The target is a DUF6461 domain-containing protein from an unclassified Streptomyces, or possibly one domain of it.

Target sequence: MDVQFIYREFGMAAFTLAPTTPEDLLHHLGVAQAAAVSNILSDLHDEEAGFLAARAVSPDWSIAIETNGETGWIGCTSHLMQALSERCGTVYSTCFTDEDARLLIARDGGILFGLDIHTGNRWGHSDDEAIDEQLAQVGFHLGSLRAMDPRLKDMRTIDRTDVAFAAVSGHTLNSCLGVTGWIGGVAQR

Starting minibinder: SRRRRFLRRKVRYHERALSIAERVIRSPPPTEEPERFFGPNFTEEDAARLRANLERARARLAAA

The predicted pose of the binder on its target:
Amino acid sequence: MDVQFIYREFGMAAFTLAPTTPEDLLHHLGVAQAAAVSNILSDLHDEEAGFLAARAVSPDWSIAIETNGETGWIGCTSHLMQALSERCGTVYSTCFTDEDARLLIARDGGILFGLDIHTGNRWGHSDDEAIDEQLAQVGFHLGSLRAMDPRLKDMRTIDRTDVAFAAVSGHTLNSCLGVTGWIGGVAQR
Amino acid sequence: SRRRRFLRRKVRYHERALSIAERVIRSPPPTEEPERFFGPNFTEEDAARLRANLERARARLAAA
């Protein structure tokens, strides 16, 4: 399973990357009882809004995925990311539809950085220009939609999203995805 | 079909996002629901973009 397959099959998704276990990640996103997922693709296709699945990316990092955004993206919710970041460190999230995508970074209980990938609009409380430089190196010129590298403008939304996500997190979405090791459940809210 | 199912999910995503956006512009809500769909400082220009996305999603669903 890779990001191109997710885009083709679902057309929308959200991802949350955090330096903790899959169980802890899902718990803080509102999944009270996570269970092993035997077929991740079947569950993502059939599950109701609020279903999240997570897996370990490395010993220190886990990723959660959502593909049914009818009630919005739980893993891209600022207050949940803030709370998670108080526990475990820096939390990254991103989401997309056909035309819309955003990127969020939370640290120490605050939103460090937010970006609308389509418009280049940014928010957050970071004075740290390192994030701006990381994004500029891959063609995102914040505050200027028209200054964006033309090759990025011609990309599909998911491809631009993965470029931005990798630039700030050091992880590509493809490096986080696989067919095994998933746990999941429906978030309570 | 699977394709029609996710196209319906996209339509509902944009419908809900737009409904919330229209309320936020007129009277900012105290709830957490808007954060699930969009960032802060949501404007009428952003709502117009969501409306266009909704119309495109509806057209694709109808053609499927």

Every structure and change in binding described here is predicted, not measured.

Owing to the binder substitutions F6→P, R36→Y and R49→I, the modelled complex weakens. Neither this design nor the start has a dependable placement on the target, so contacts cannot explain the loss. The start remains the baseline, the best design so far, on which each new one is built.

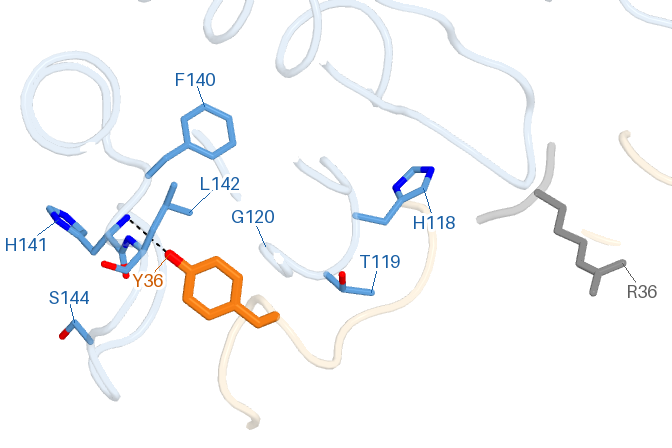
R36→Y near target H118, F140 and H141, with the old binder overlaid on the new pose (old side chain gray, new orange, target residues blue). Throughout, dashed lines are the polar contacts of just the one model drawn; the text goes by what most predictions agree on, which may be fewer bonds.

Per the model, binding after K10→Y and Y13→F moves downward from the baseline. The binder's first helix trades a positive charge for a ring and loses a hydroxyl at position 13, but its placement stays uncertain. Both are dropped.

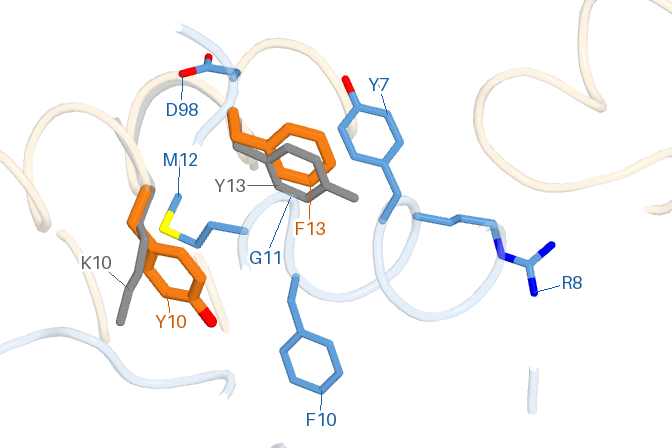
Y13→F and K10→Y near target F10, M12 and D98, with the old binder overlaid on the new pose.

According to the prediction, R2→I, F6→Y and F38→A make the binder worse at holding the target. With no reliable complex to inspect, the loss cannot be traced to any one of them, and none is kept.

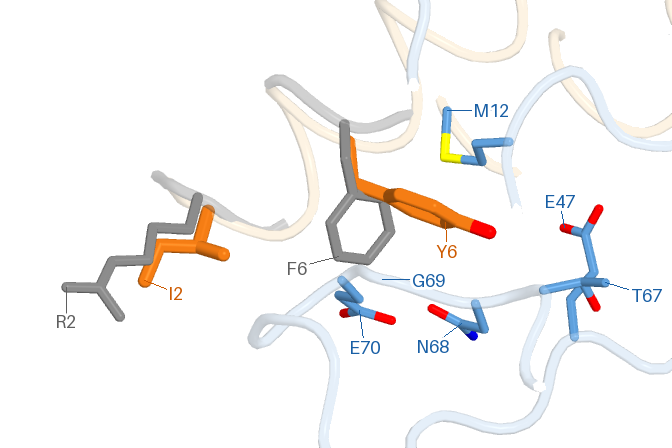
F6→Y and R2→I near target M12, N68 and E70, with the old binder overlaid on the new pose.

The variant with G39→F, P40→A and L50→I is predicted to be affinity-lowering. It replaces a loop's glycine and proline, residues that often shape turns, but its position on the target is too uncertain to show whether that matters. The baseline stands.

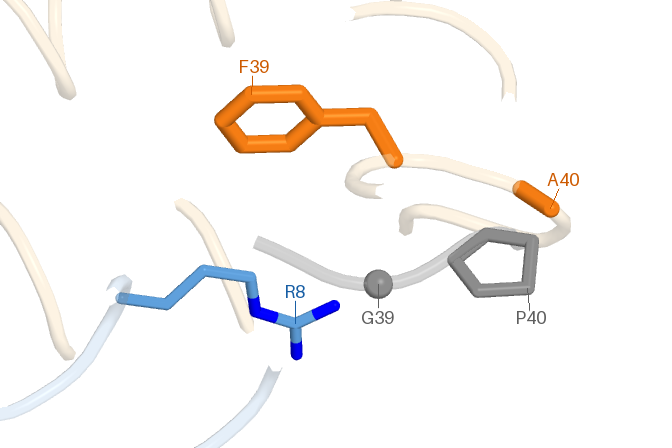
G39→F and P40→A near target R8, with the old binder overlaid on the new pose.

The design carrying R5→H, K10→E and F38→Y is predicted to bind less avidly than the baseline. Its first helix is less positive, though again there are no trustworthy contacts to interpret. It is discarded.

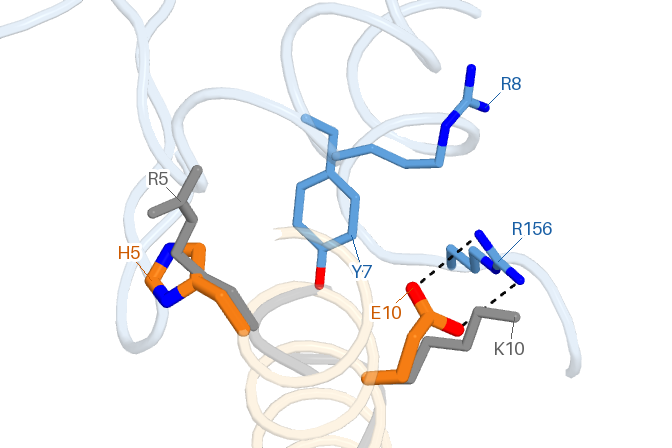
K10→E and R5→H near target Y7, R8 and R156, with the old binder overlaid on the new pose.

Predicted binding after A64→V is about the same. The valine, at the binder's very end, makes no lasting contact with the target, and the baseline is unchanged.

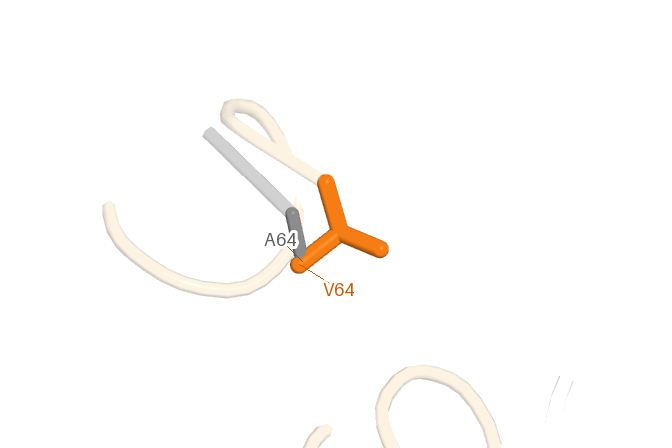
A64→V, with no target residue close enough to draw.

Owing to F6→Y, P28→G and L50→V, the modelled complex strengthens greatly, and this design becomes the baseline. The binder now has a defined placement, with its Y6 ring resting against target E9, F10 and G11. Binder G28, in a loop, and V50, in the third helix, stay off the target. It is tempting to credit the tyrosine, but F6→Y also appeared in an earlier losing design, so the gain belongs to the combination.

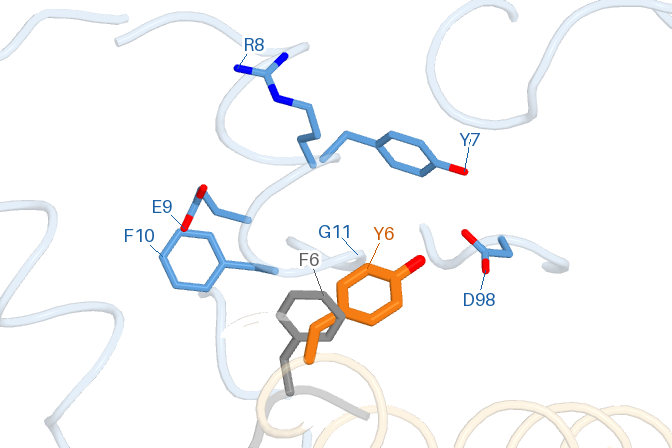
F6→Y beside target E9, F10 and G11.

Per the model, P29→E with A64→V moves binding upward, and both are kept. Neither position engages the target before or after, so contacts do not explain the gain. A64→V alone made little difference earlier, which hints at the loop glutamate, although that was on a different baseline.

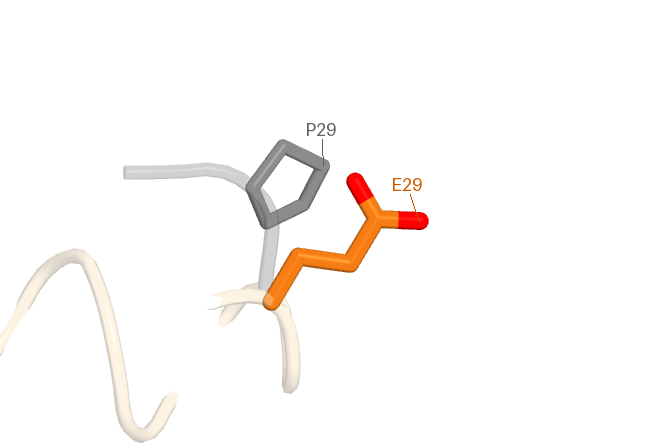
P29→E, with the old binder overlaid on the new pose and no target residue close enough to draw.

According to the prediction, E35→K and F37→R in the second helix leave the binder worse at holding the target. Binder E35 had lain against target T77 and S78, hydrogen-bonding to H79 and to the backbone of S78 and H79; lysine loses all of this. Binder F37 had covered target T71 and G72. Arginine instead forms a salt bridge with target D100, but sits close to the like-charged target R102. The binder shifts, and the new salt bridge apparently cannot repay the losses. Neither substitution is kept.

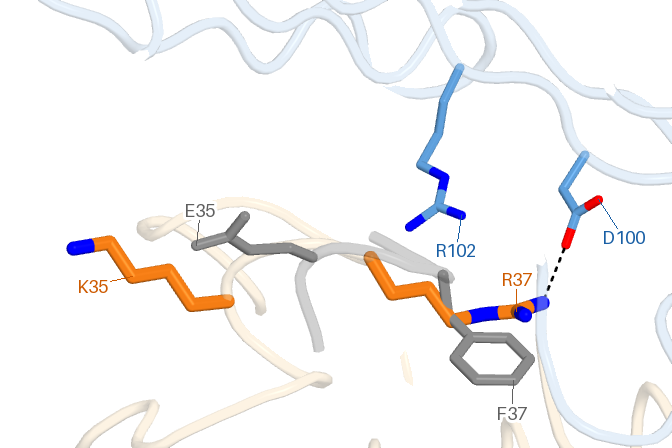
F37→R and E35→K near target D100 and R102, with the old binder overlaid on the new pose.

The R9→N, Y13→L variant is predicted to be sharply affinity-lowering and is dropped. Binder R9 had reached the backbone of target L44 and H45 with hydrogen bonds, while binder Y13 nestled among target M12, G69, W73 and T97. With these shorter side chains, the binder has no reliable placement. Lost reach and lost aromatic surface are both plausible causes.

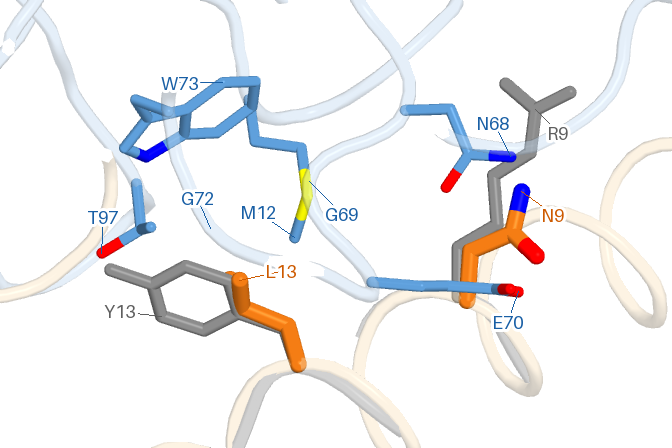
Y13→L and R9→N near target M12, N68, W73 and T97, with the variant overlaid on the earlier pose.

The design with E35→I and R36→M is expected to bind far less avidly than the baseline. Isoleucine leans on target G72 but cannot make the glutamate's hydrogen bonds to target S78 and H79. Binder R36 had lain on target G72 and paired its backbone with that of target W73, whereas methionine only grazes target R102. The binder shifts, and its first helix loses contacts too. This patch seems to need polar partners, and the baseline stands.

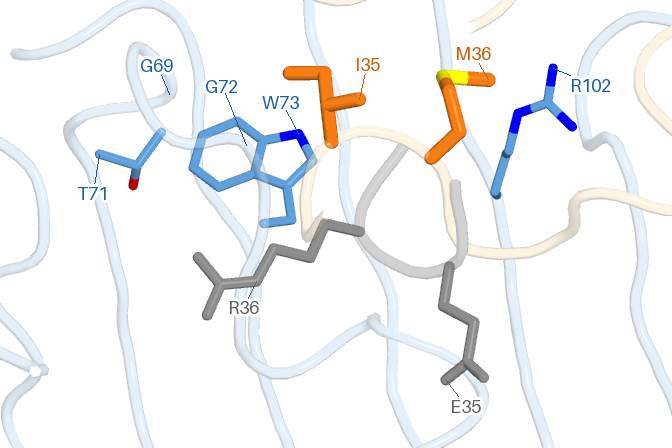
E35→I and R36→M near target G72, W73 and R102, with the old binder overlaid on the new pose.

Predicted binding after H14→Y and A52→R is stronger, and both are carried forward. Neither old residue held the target. Binder Y14 now lies against target T97 and hydrogen-bonds to D98, probably because tyrosine reaches farther than histidine. Binder R52 brushes target E99, bringing positive charge to an acidic loop, although binder R60 loses its salt bridge with target D98. Either substitution could contribute.

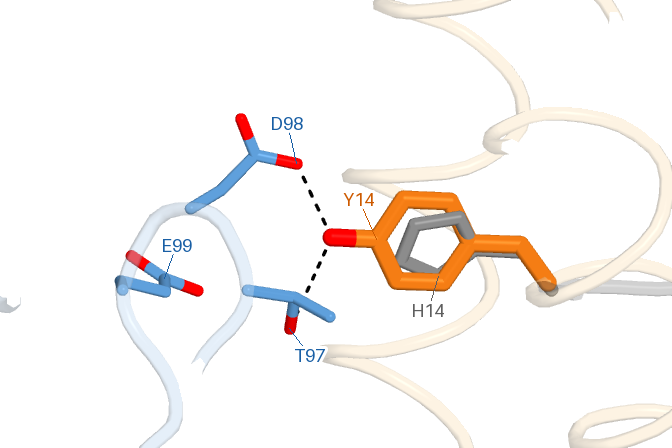
H14→Y beside target T97, D98 and E99.

Owing to R8→K, P34→A and A48→E, one in each helix, the modelled complex strengthens, giving a new baseline. None of these positions contacts the target steadily, so the effect is presumably indirect. Binder R9 and Y14 gain hydrogen bonds to the backbone of target T67 and D98, respectively, and binder R36 meets target I74. Other contacts fade, including binder R5's bond to the backbone of target H45.

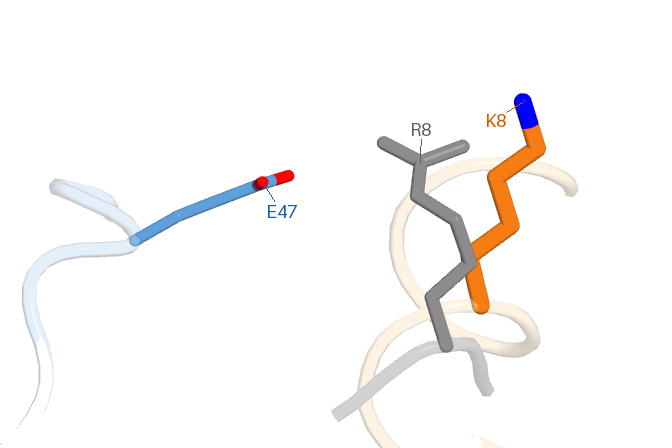
R8→K near target E47.

Per the model, binding after Y14→L, R16→F and F37→A moves steeply downward, and the placement becomes uncertain. Binder Y14 had bridged target M12 and D98, with hydrogen bonds to D98 that a leucine side chain cannot make. Binder F37 had spread over target E70, T71 and G72, far more than alanine could cover, and binder R16 had grazed target E70. The blame cannot be divided, and all are dropped.

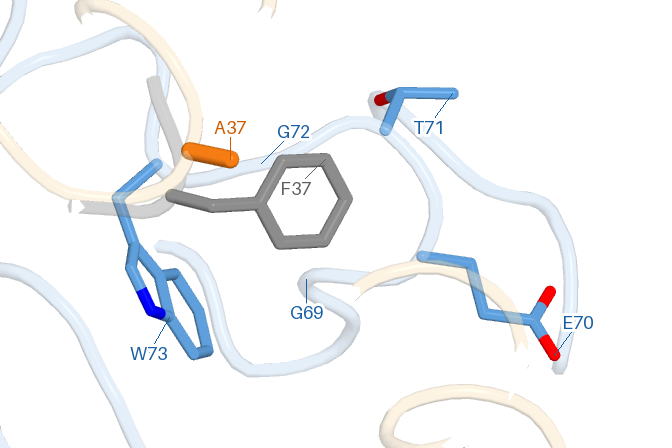
F37→A near target E70, T71 and G72, with the variant overlaid on the earlier pose.

According to the prediction, R16→G alone makes the binder much worse at holding the target, so arginine stays. Both residues only skim target E70, which hardly explains so large a loss. Elsewhere, binder E35 and R36 lose hydrogen bonds to the backbone of target S78 and T71. Positive charge near target E70 may matter more than the light contact suggests, and glycine may also loosen the helix.

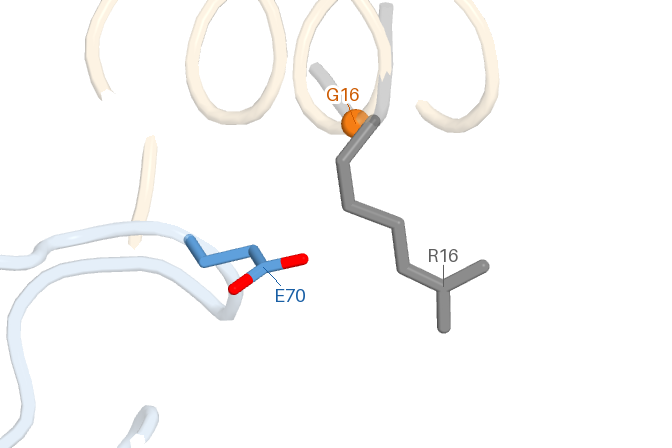
R16→G beside target E70.

The R9→Q, R16→M variant is predicted to be strongly affinity-lowering and is set aside. Binder R9 had rested on target F10 and N68 and hydrogen-bonded to the backbone of T67. The binder now sits differently, with its Q9 by target M12, T97 and E99 and its M16 off the target. Methionine suits helices well, so lost charge is a better common explanation for the position 16 results, though R9→Q clouds the comparison.

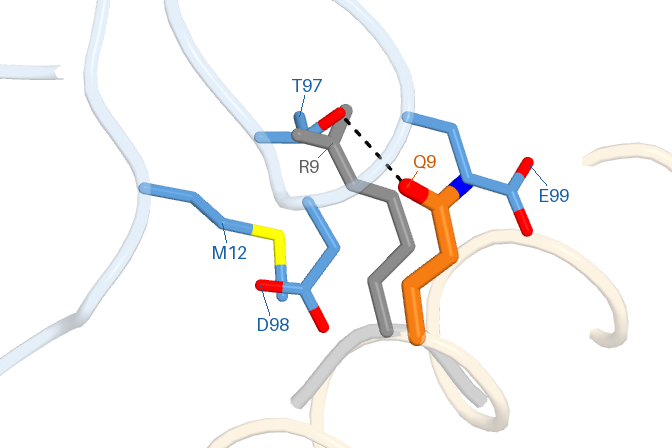
R9→Q near target M12, T97 and E99, with the old binder overlaid on the new pose.

The I20→V design is predicted to bind more avidly than the baseline, and replaces it. Neither residue engages the target, but binder R16, one helical turn away, now settles against target E70. The smaller side chain may let the first helix seat more closely.

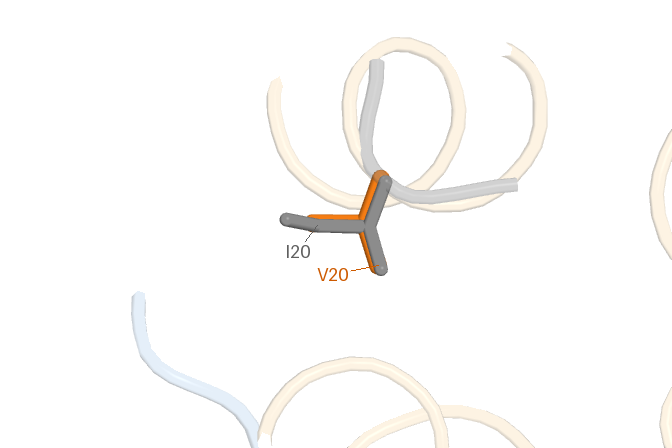
I20→V, with no target residue close enough to draw.

Predicted binding after E32→N and R49→K is weaker. Binder N32 still touches target H79 but loses the glutamate's hydrogen bond to it. Binder K49 keeps the salt bridge with target D100 without arginine's close packing, and binder N53 loses its hydrogen bond to target E99. Even conservative substitutions seem to cost some fit here, and neither is kept.

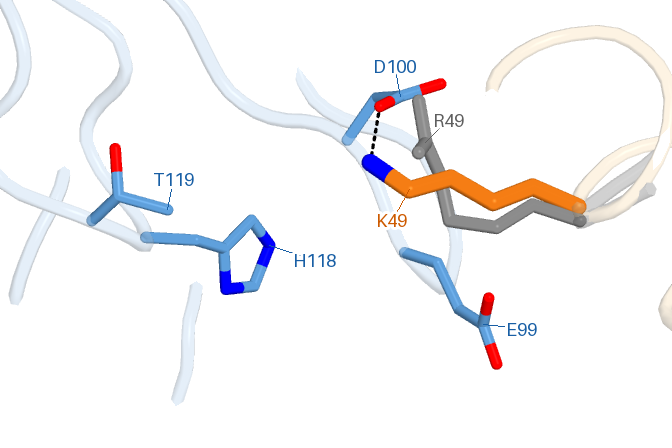
R49→K near target E99, D100 and H118.

The best design overall is therefore the one completed by I20→V, with a confidently modelled interface and far better predicted binding than the start. It also carries F6→Y, R8→K, H14→Y, P28→G, P29→E, P34→A, A48→E, L50→V, A52→R and A64→V.

Final sequence: SRRRRYLKRKVRYYERALSVAERVIRSGEPTEEAERFFGPNFTEEDAERVRRNLERARARLAAV

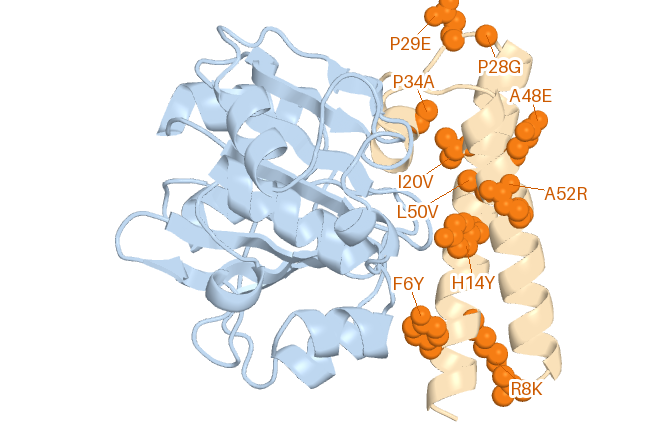
The final complex, with the target pale blue, the binder pale orange and side chains that differ from the start as orange spheres.

The predictions favor aromatic side chains laid over this target's loops: binder Y6 on target E9 to G11, Y13 among target M12, G69, W73 and T97, Y14 hydrogen-bonded to target D98, and F37 over target E70 to G72. Around them, they favor positive residues facing the target's acids, with binder R2 at target E9, K10 at D98, R12 and R16 at E70, R49 at D100 and R52 at E99. Binder R9 and R36 supply long side chains that reach the target's backbone, while glutamates at binder 32 and 35 suit target H79 and S78. Most of these preferences are inferred from contacts or grouped substitutions; only positions 16 and 20 show an effect when changed alone, favoring arginine and valine.

The predictions argue against shrinking the interface rings, removing the arginines at binder 9, 16 and 36, making position 35 hydrophobic or positive, and placing positive charge beside target R102. They also favor exploring positions outside the interface, where several gains arise without the substituted residue touching the target.